Designing a minibinder for a VOC domain-containing protein from Entotheonella

Target sequence, possibly a single domain of the protein: MSFSTYPKAHIGLQTSDLEAAITFYSRLFGEEPVKTRPGYAKFLLNAPPMNVSLNEHSRVVASPGHFGIQLATTDEVLARKTALEPYYELETEMSVQCCYARQDKFWATDPDGNRWEIFVFHEDVEENDPKYQTVPQAAGVAVQACCGPDA

Starting binder: GSVNVYLYLEDGKYRLGANLQTKDGRQRRIEVKPGSDEEPTEEDFDYVEKYARKALKELEKKGFSKKTADKVMKKLAKKLSKRYDVEVPN

In silico complex, binder last:
């Protein structure tokens, strides 16, 4: 019936609350895991093509970076945001010019502190928004500016 | 519901985060910086978990409207701020 899309990116994540993580990722991806076992769950996605595994551990360190799903349109970003807003606190940046690109995005953070950027790229830009040129960005990124003053 | 206390790495420094999830899967998060340059201890985990569980019980009892949840999380932040620098992300 359905076709699987390969290759797939693989992401292995640790969680100290597997049930909460399954709930979060089922909502984020809009799909249920294809496998669930004691201490383990797997999502196998076609769009985007990803294999995401969750492994349960007693102490977890959130990834120091972040993950993302790049979508084709603003409407898709907003649809994902609307689906998640009842459950999670999201950080939203619409039509932001940061990192020399104009984007629409929001951030969702999983139960173990891992950050997911859900975004659309519109175009490259020569200059970032003024507030990102000389001052650390306040939302969505710790004390680090998304773009530095080197424009 | 559940409380999950995790480590959070920011600019090479460890911090603690607590995720509070109600039975219906709604979540709130709070992040704190322990008062030392060292990695958080088991005492830090236990302290944060203790008060996060109290806050979760309050969320479960009073319901999860935005106004109610924000008030509960502000109360939790005030409690934790007696010992830590506190951020309530989002």
């Amino acid at each position: 019936m359905s076709f699987s899309t390969y290759p797939k990116a693989h992401i292995g994540l640790q969680t100290s609350d597997l049930e909460a993580a399954i709930t979060f990722y089922s909502r984020l991806f809009g799909e249920e895991p294809v496998k669930t076992r004691p201490g383990y769950a797997k999502f196998l996605l076609n769009a985007p093509p990803m294999n995401v595994s969750l492994n349960e551990h007693s102490r977890v360190v959130a990834s120091p970076g972040h993950f993302g799903i790049q979508l084709a349109t603003t409407d898709e970003v907003l649809a994902r945001k609307t689906a998640l807003e009842p459950y999670y606190e999201l950080e939203t940046e619409m039509s932001v010019q940061c990192c020399y690109a104009r984007q629409d995005k929001f951030w969702a953070t999983d139960p173990d502190g891992n950050r997911w950027e859900i975004f659309v790229f519109h175009e490259d830009v020569e200059e970032n928004d003024p507030k990102y040129q000389t001052v650390p960005q306040a939302a969505g990124v710790a004390v680090q500016a998304c773009c530095g003053p080197d424009a | 519901g559940s409380v999950n206390v995790y480590l959070y790495l920011e600019d090479g420094k460890y911090r603690l985060g607590a995720n509070l999830q109600t039975k219906d899967g709604r979540q709130r998060r709070i992040e704190v910086k322990p008062g030392s340059d060292e990695e958080p201890t088991e005492e830090d985990f236990d302290y944060v978990e203790k008060y996060a569980r109290k806050a979760l019980k309050e969320l479960e009892k009073k319901g999860f409207s935005k106004k109610t949840a924000d008030k509960v999380m502000k109360k939790l932040a005030k409690k934790l701020s007696k010992r830590y620098d506190v951020e309530v992300p989002n």

All structures and binding effects described here come from computation, not from experiment.

1. How does the binder mutant D11→I/Q21→L/D70→H/P89→Y change affinity for the target? Prediction: it probably lowers it greatly. In the starting binder, Q21 on strand 2 rests against target A20, D70 on helix 2 sits near the similarly charged target E89, and loop residues D11 and P89 make no lasting contact. Removing a repulsion sounds helpful, but the mutant cannot be placed reliably on the target, and no single edit can be blamed. The starting binder remains the incumbent, the best design so far.

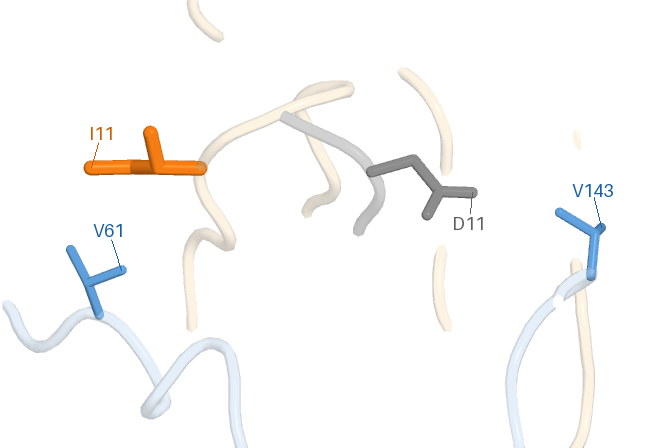
D11→I near target V61 and V143, with the mutant laid onto the earlier pose (old side chain gray, new one orange, target residues blue). Each close-up shows one of several predicted models, with close polar atoms joined by dashes; the discussion ignores those that don't recur across predictions.

2. Does E10→M reduce the binder's affinity for the target? Prediction: yes, affinity seems to decrease. Binder E10, on strand 1, has no steady partner on the target, yet swapping its charge for a hydrophobic side chain leaves the binding pose uncertain. The contacts do not explain why. The edit is dropped.

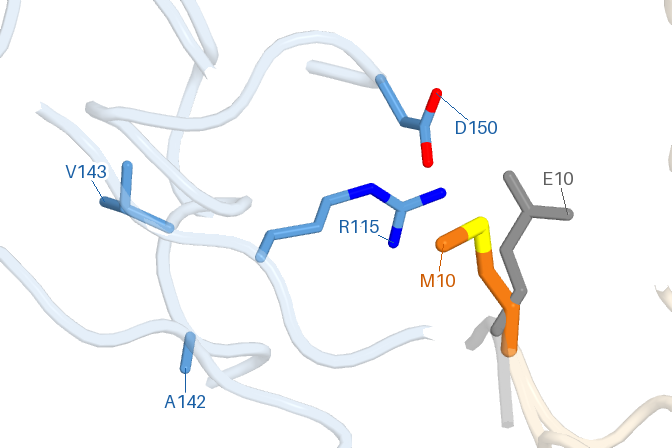
E10→M with target R115, A142, V143 and D150.

3. In what direction, if any, would S2→N/E42→D move binding? Prediction: upward. On binder strand 1, N2 hydrogen-bonds to target D17, as serine did. On helix 1, D42 keeps the salt bridge to target R59 with a shorter side chain. Either edit might improve the geometry of an existing pairing, but their effects are not separated. This mutant becomes the incumbent.

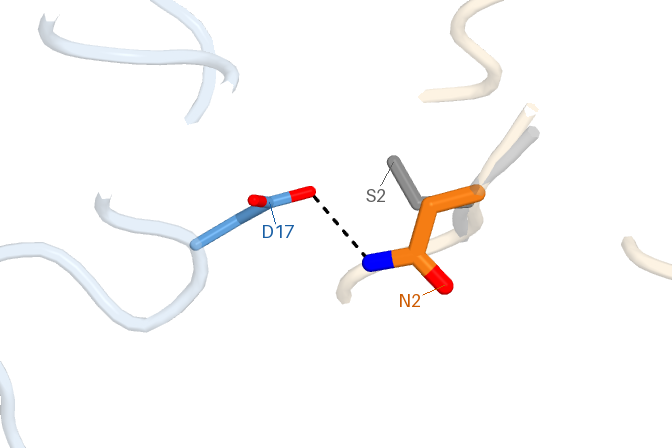
S2→N beside target D17.

4. How does Y6→K/G25→T/R28→A/D42→Q change affinity? Prediction: it probably lowers it sharply. In the incumbent, Y6 on strand 1 lies against target P111, D112 and G113. On strand 3, the G25 backbone hydrogen-bonds to target R27, and R28 forms a salt bridge with target E89; D42 forms another with target R59. The mutant has no dependable pose. Losing an aromatic ring and both charge pairs is a plausible cause, though each edit's share is unknown. None is kept.

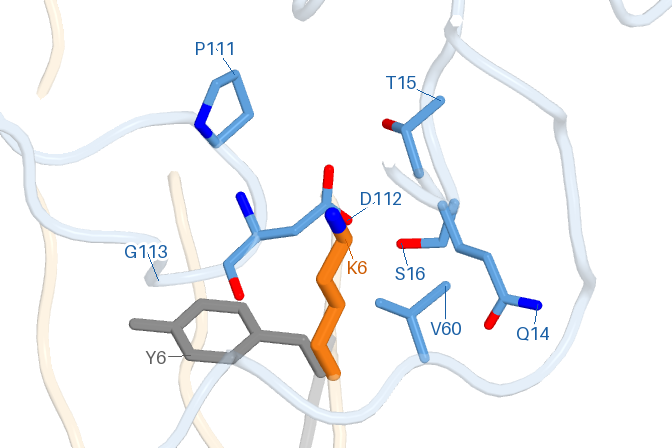
Y6→K, laid onto the earlier pose, near target S16, V60, P111, D112 and G113.

5. Does L7→D reduce affinity? Prediction: yes, it seems to fall steeply. Binder L7, on strand 1, makes backbone hydrogen bonds with target V60 and A62 while its side chain meets target V61. With aspartate, no convincing complex emerges. A charge is probably costly beside valine, and aspartate also tends to disfavor the strand shape this pairing needs. L7 stays.

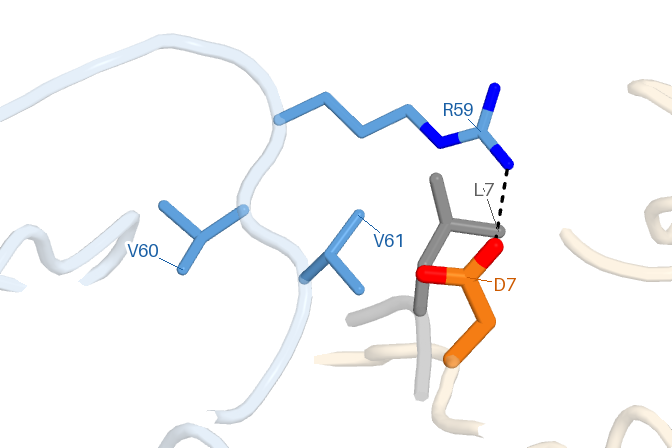
L7→D with target R59, V60 and V61.

6. Which way, if any, would F45→W move binding? Prediction: upward. Both rings, projecting from binder helix 1, lie against target R59. Tryptophan's larger, electron-rich face may suit arginine better, and the gain comes even though binder Y6 loses touch with target P111. W45 enters the incumbent.

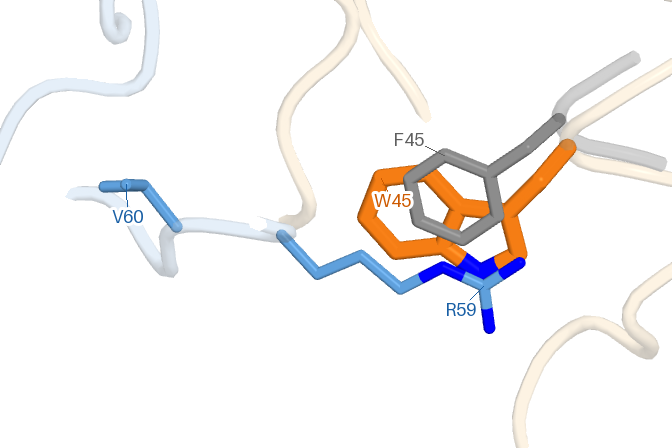
F45→W with target R59 and V60.

7. How does N2→S/L7→A change affinity? Prediction: it probably leaves it about unchanged. Binder S2 still hydrogen-bonds to target D17, with less packing. A7 gives up the contact with target V61 but retains the backbone bonds to V60 and A62. Elsewhere, binder R28 stops packing against target E89. Unless the edits offset each other, backbone pairing appears to matter more than leucine's bulk. The incumbent stands.

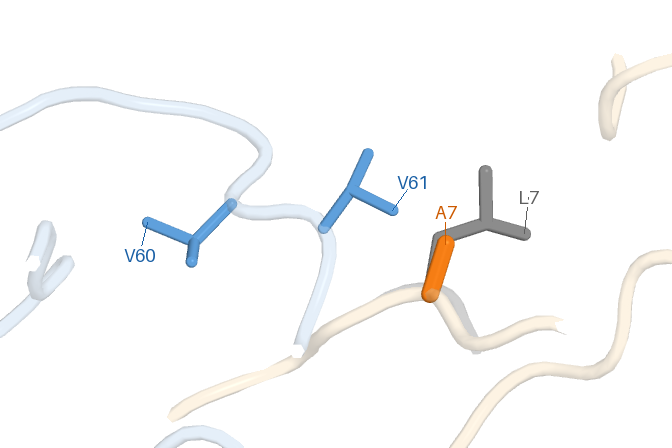
L7→A beside target V60 and V61.

8. Does Q27→S reduce affinity? Prediction: no, affinity seems steady. Binder Q27, on strand 3, pairs backbone to backbone with target Y87, leans on Y88 and hydrogen-bonds to the backbone of T109. Serine preserves all but the T109 bond, which therefore looks dispensable. With nothing gained, Q27 is retained.

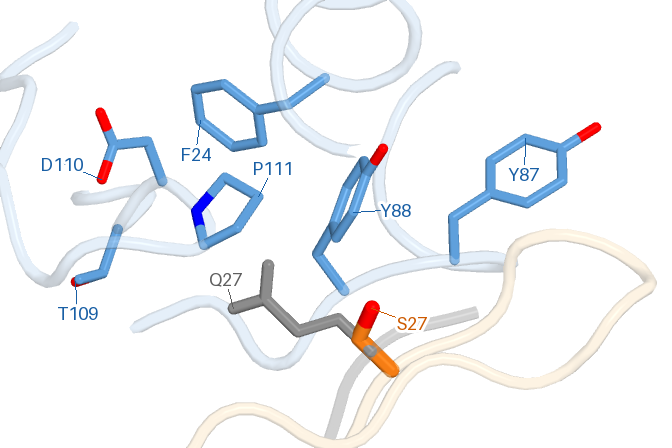
Q27→S among target F24, Y87, Y88, T109, D110 and P111.

9. In what direction, if any, would Y8→F move binding? Prediction: in neither; it stays about where it is. Either ring on binder strand 1 only grazes target A62, so the tyrosine hydroxyl seems to add little. The incumbent keeps Y8.

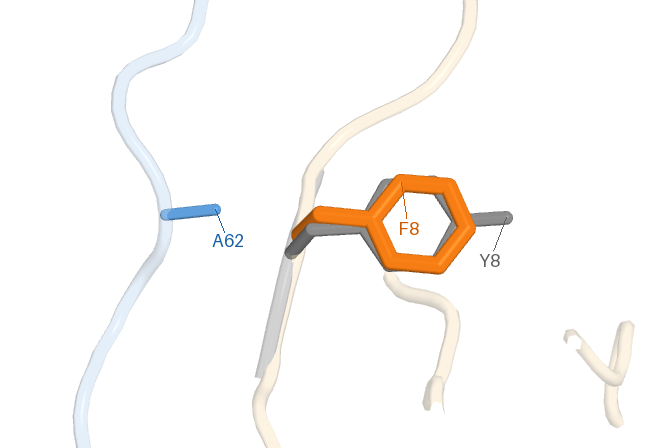
Y8→F near target A62.

10. How does L7→R/Q27→Y change affinity? Prediction: it probably lowers it greatly. Both binder positions pair with the target's backbone, L7 at V60 and A62 and Q27 at Y87, and the mutant finds no trustworthy pose. Each has tolerated a smaller residue. Arginine's charge beside target V61 or tyrosine's bulk beside target Y88 could be the trouble, or both. Neither edit is kept.

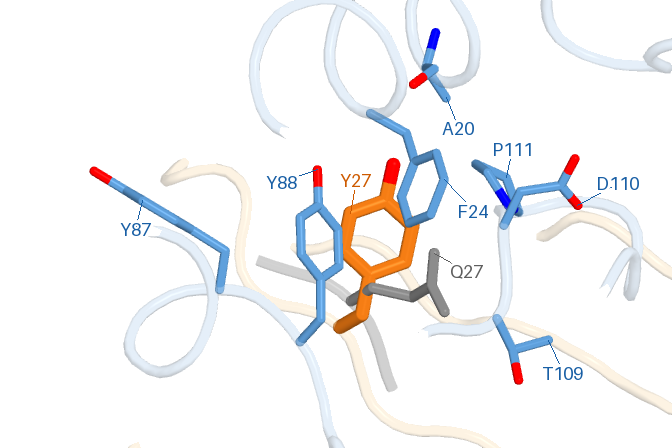
Q27→Y with target A20, F24, Y87, Y88, T109 and P111.

11. Does Q27→E/W45→L reduce affinity? Prediction: yes, it seems to drop a long way. The binding pose again becomes uncertain. Glutamate on binder strand 3 cannot donate glutamine's hydrogen bond to target T109, but serine lost that bond harmlessly, so the new charge is a likelier concern. Leucine, meanwhile, removes the aromatic face from target R59. Either could account for the loss, and the incumbent holds.

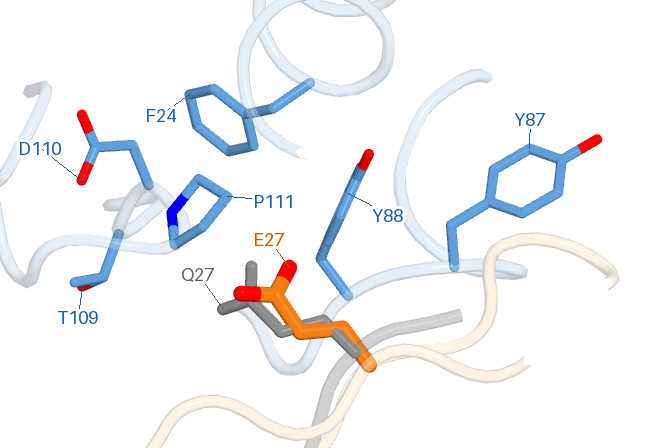
Q27→E, laid onto the earlier pose, with target F24, Y87, Y88, T109, D110 and P111.

12. Which way, if any, would E31→G move binding? Prediction: neither way; it holds about level. Binder E31, on strand 3, only brushes target R115, and glycine makes no lasting contact. So marginal an interaction apparently contributes little in this design. E31 remains.

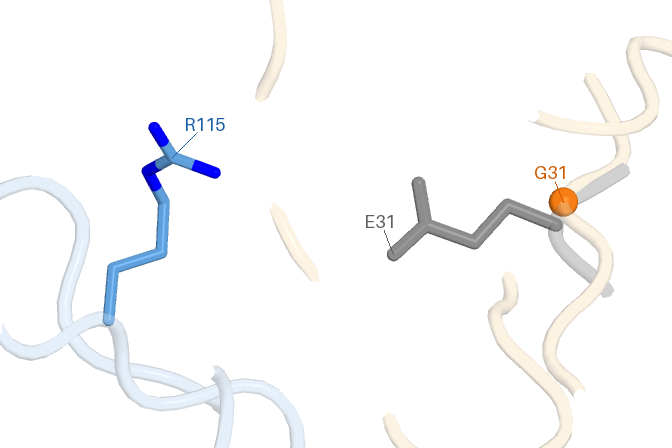
E31→G near target R115.

13. How does F64→Y change affinity? Prediction: it probably raises it. This binder loop residue has no steady contact with the target before or after the edit, so the contacts offer no explanation. An effect on the binder's own fold is possible. Y64 joins the incumbent.

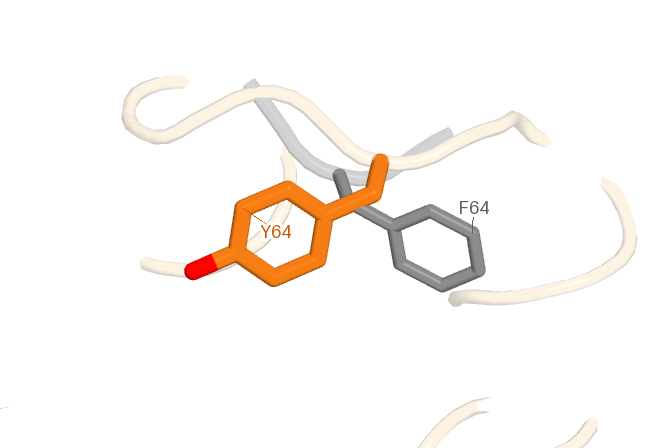
F64→Y, with no target residue close enough to draw.

14. Does D24→K/W45→F reduce affinity? Prediction: yes, it seems to decrease greatly. Binder D24, in a loop, lightly touches target R27 and Y87; lysine grazes only R27. F45 still lies against target R59, and binder R26 gains contact with target P86. Reversing the earlier tryptophan gain probably costs something, and a positive charge near target R27 may add to the penalty. Both edits are dropped.

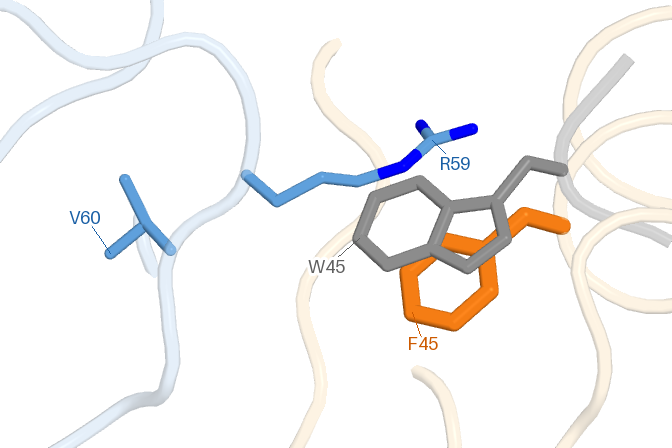
W45→F with target R59 and V60.

15. In what direction, if any, would R26→L move binding? Prediction: steeply downward. Binder R26, on strand 3, hydrogen-bonds to the backbone of target P86 and rests against Y87. Leucine cannot make that bond and hardly reaches Y87. Binder G25 also loses its bond to target R27, and binder N4 loses its packing against target D17 and its bond to P111. The arginine thus appears to hold a wider area in place, and it stays.

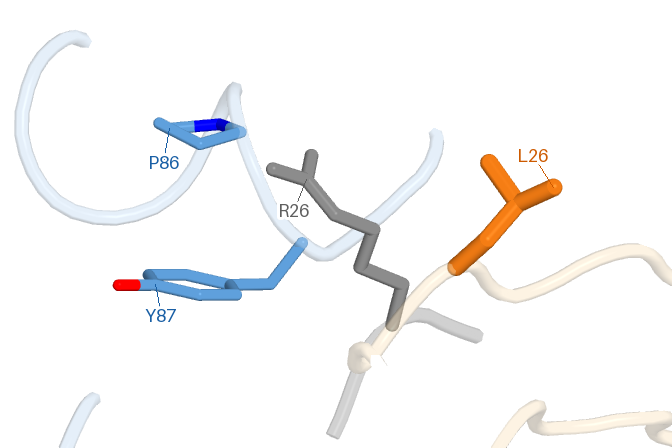
R26→L beside target P86 and Y87.

16. How does L9→F change affinity? Prediction: it probably leaves it much the same. Neither side chain at this position on binder strand 1 makes steady contact with the target, so the ring seems to have nothing to engage. The incumbent is unchanged.

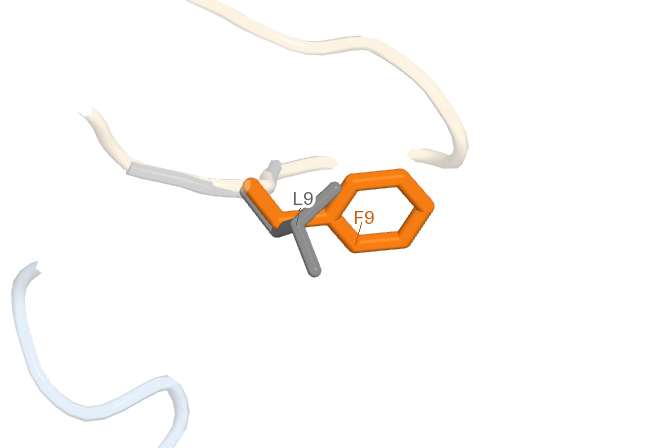
L9→F, with no target residue close enough to draw.

17. Does L9→F/E10→N/R15→K/G35→E reduce affinity? Prediction: no, affinity seems to increase. On binder strand 1, previously unengaged positions now reach target P64: N10 sits against it and F9 grazes it. Binder Y8 also settles against P64, and Y6 against target A62. K15 on strand 2 and E35 in a loop stay clear of the target, like the residues they replace. Closer packing along strand 1 may explain the gain, but no edit can claim it individually, and L9→F alone was neutral. All four are carried forward.

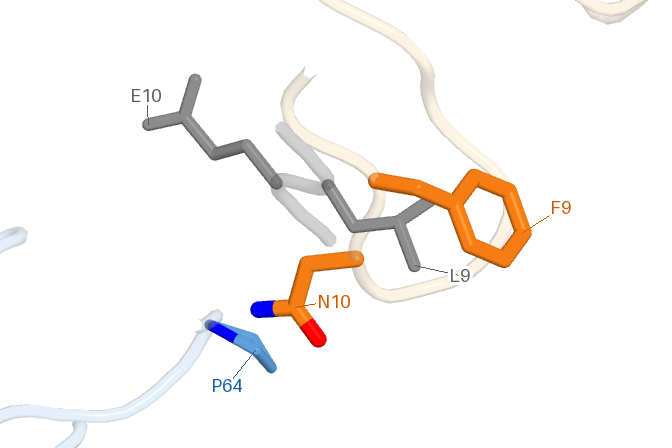
E10→N and L9→F near target P64, with the old binder laid onto the new pose.

This last mutant is the best design overall, with a confidently modelled interface and far better predicted binding than the start. It carries S2→N/L9→F/E10→N/R15→K/G35→E/E42→D/F45→W/F64→Y.

Final binder: GNVNVYLYFNDGKYKLGANLQTKDGRQRRIEVKPESDEEPTDEDWDYVEKYARKALKELEKKGYSKKTADKVMKKLAKKLSKRYDVEVPN

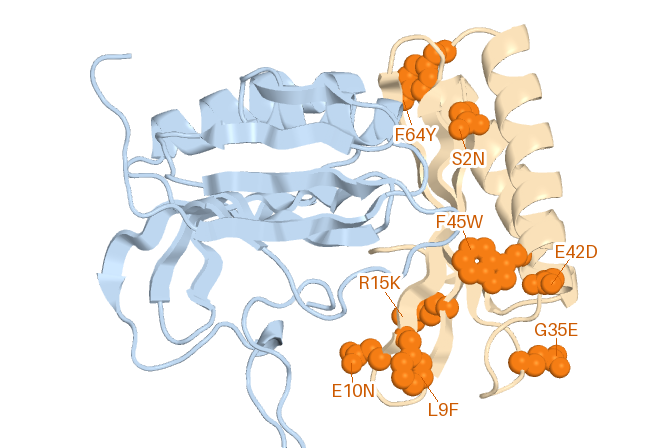
The final complex, with the target pale blue, the binder pale orange and side chains that differ from the start as orange spheres.

The predictions favor a binder that meets this target's backbone with two strands. On strand 1, binder position 7 pairs with target V60 and A62 and suits an uncharged residue, leucine or alanine. Around it, polar N2 and N4 bond to target S16, D17 and D112, the Y6 ring covers P111 to G113, and Y8 and N10 reach P64. On strand 3, binder position 27 pairs with target Y87 and accepts neutral, polar glutamine or serine. Position 26 favors arginine, which can both bond to target P86 and lie against Y87. From helix 1, target R59 is best met by an acid at binder position 42 and tryptophan at 45.

The predictions argue against aspartate at binder position 7, methionine at 10 and leucine at 26. Arginine at 7, lysine at 6 or 24, tyrosine or glutamate at 27 and leucine at 45 also warrant caution, although they fared poorly only alongside other edits.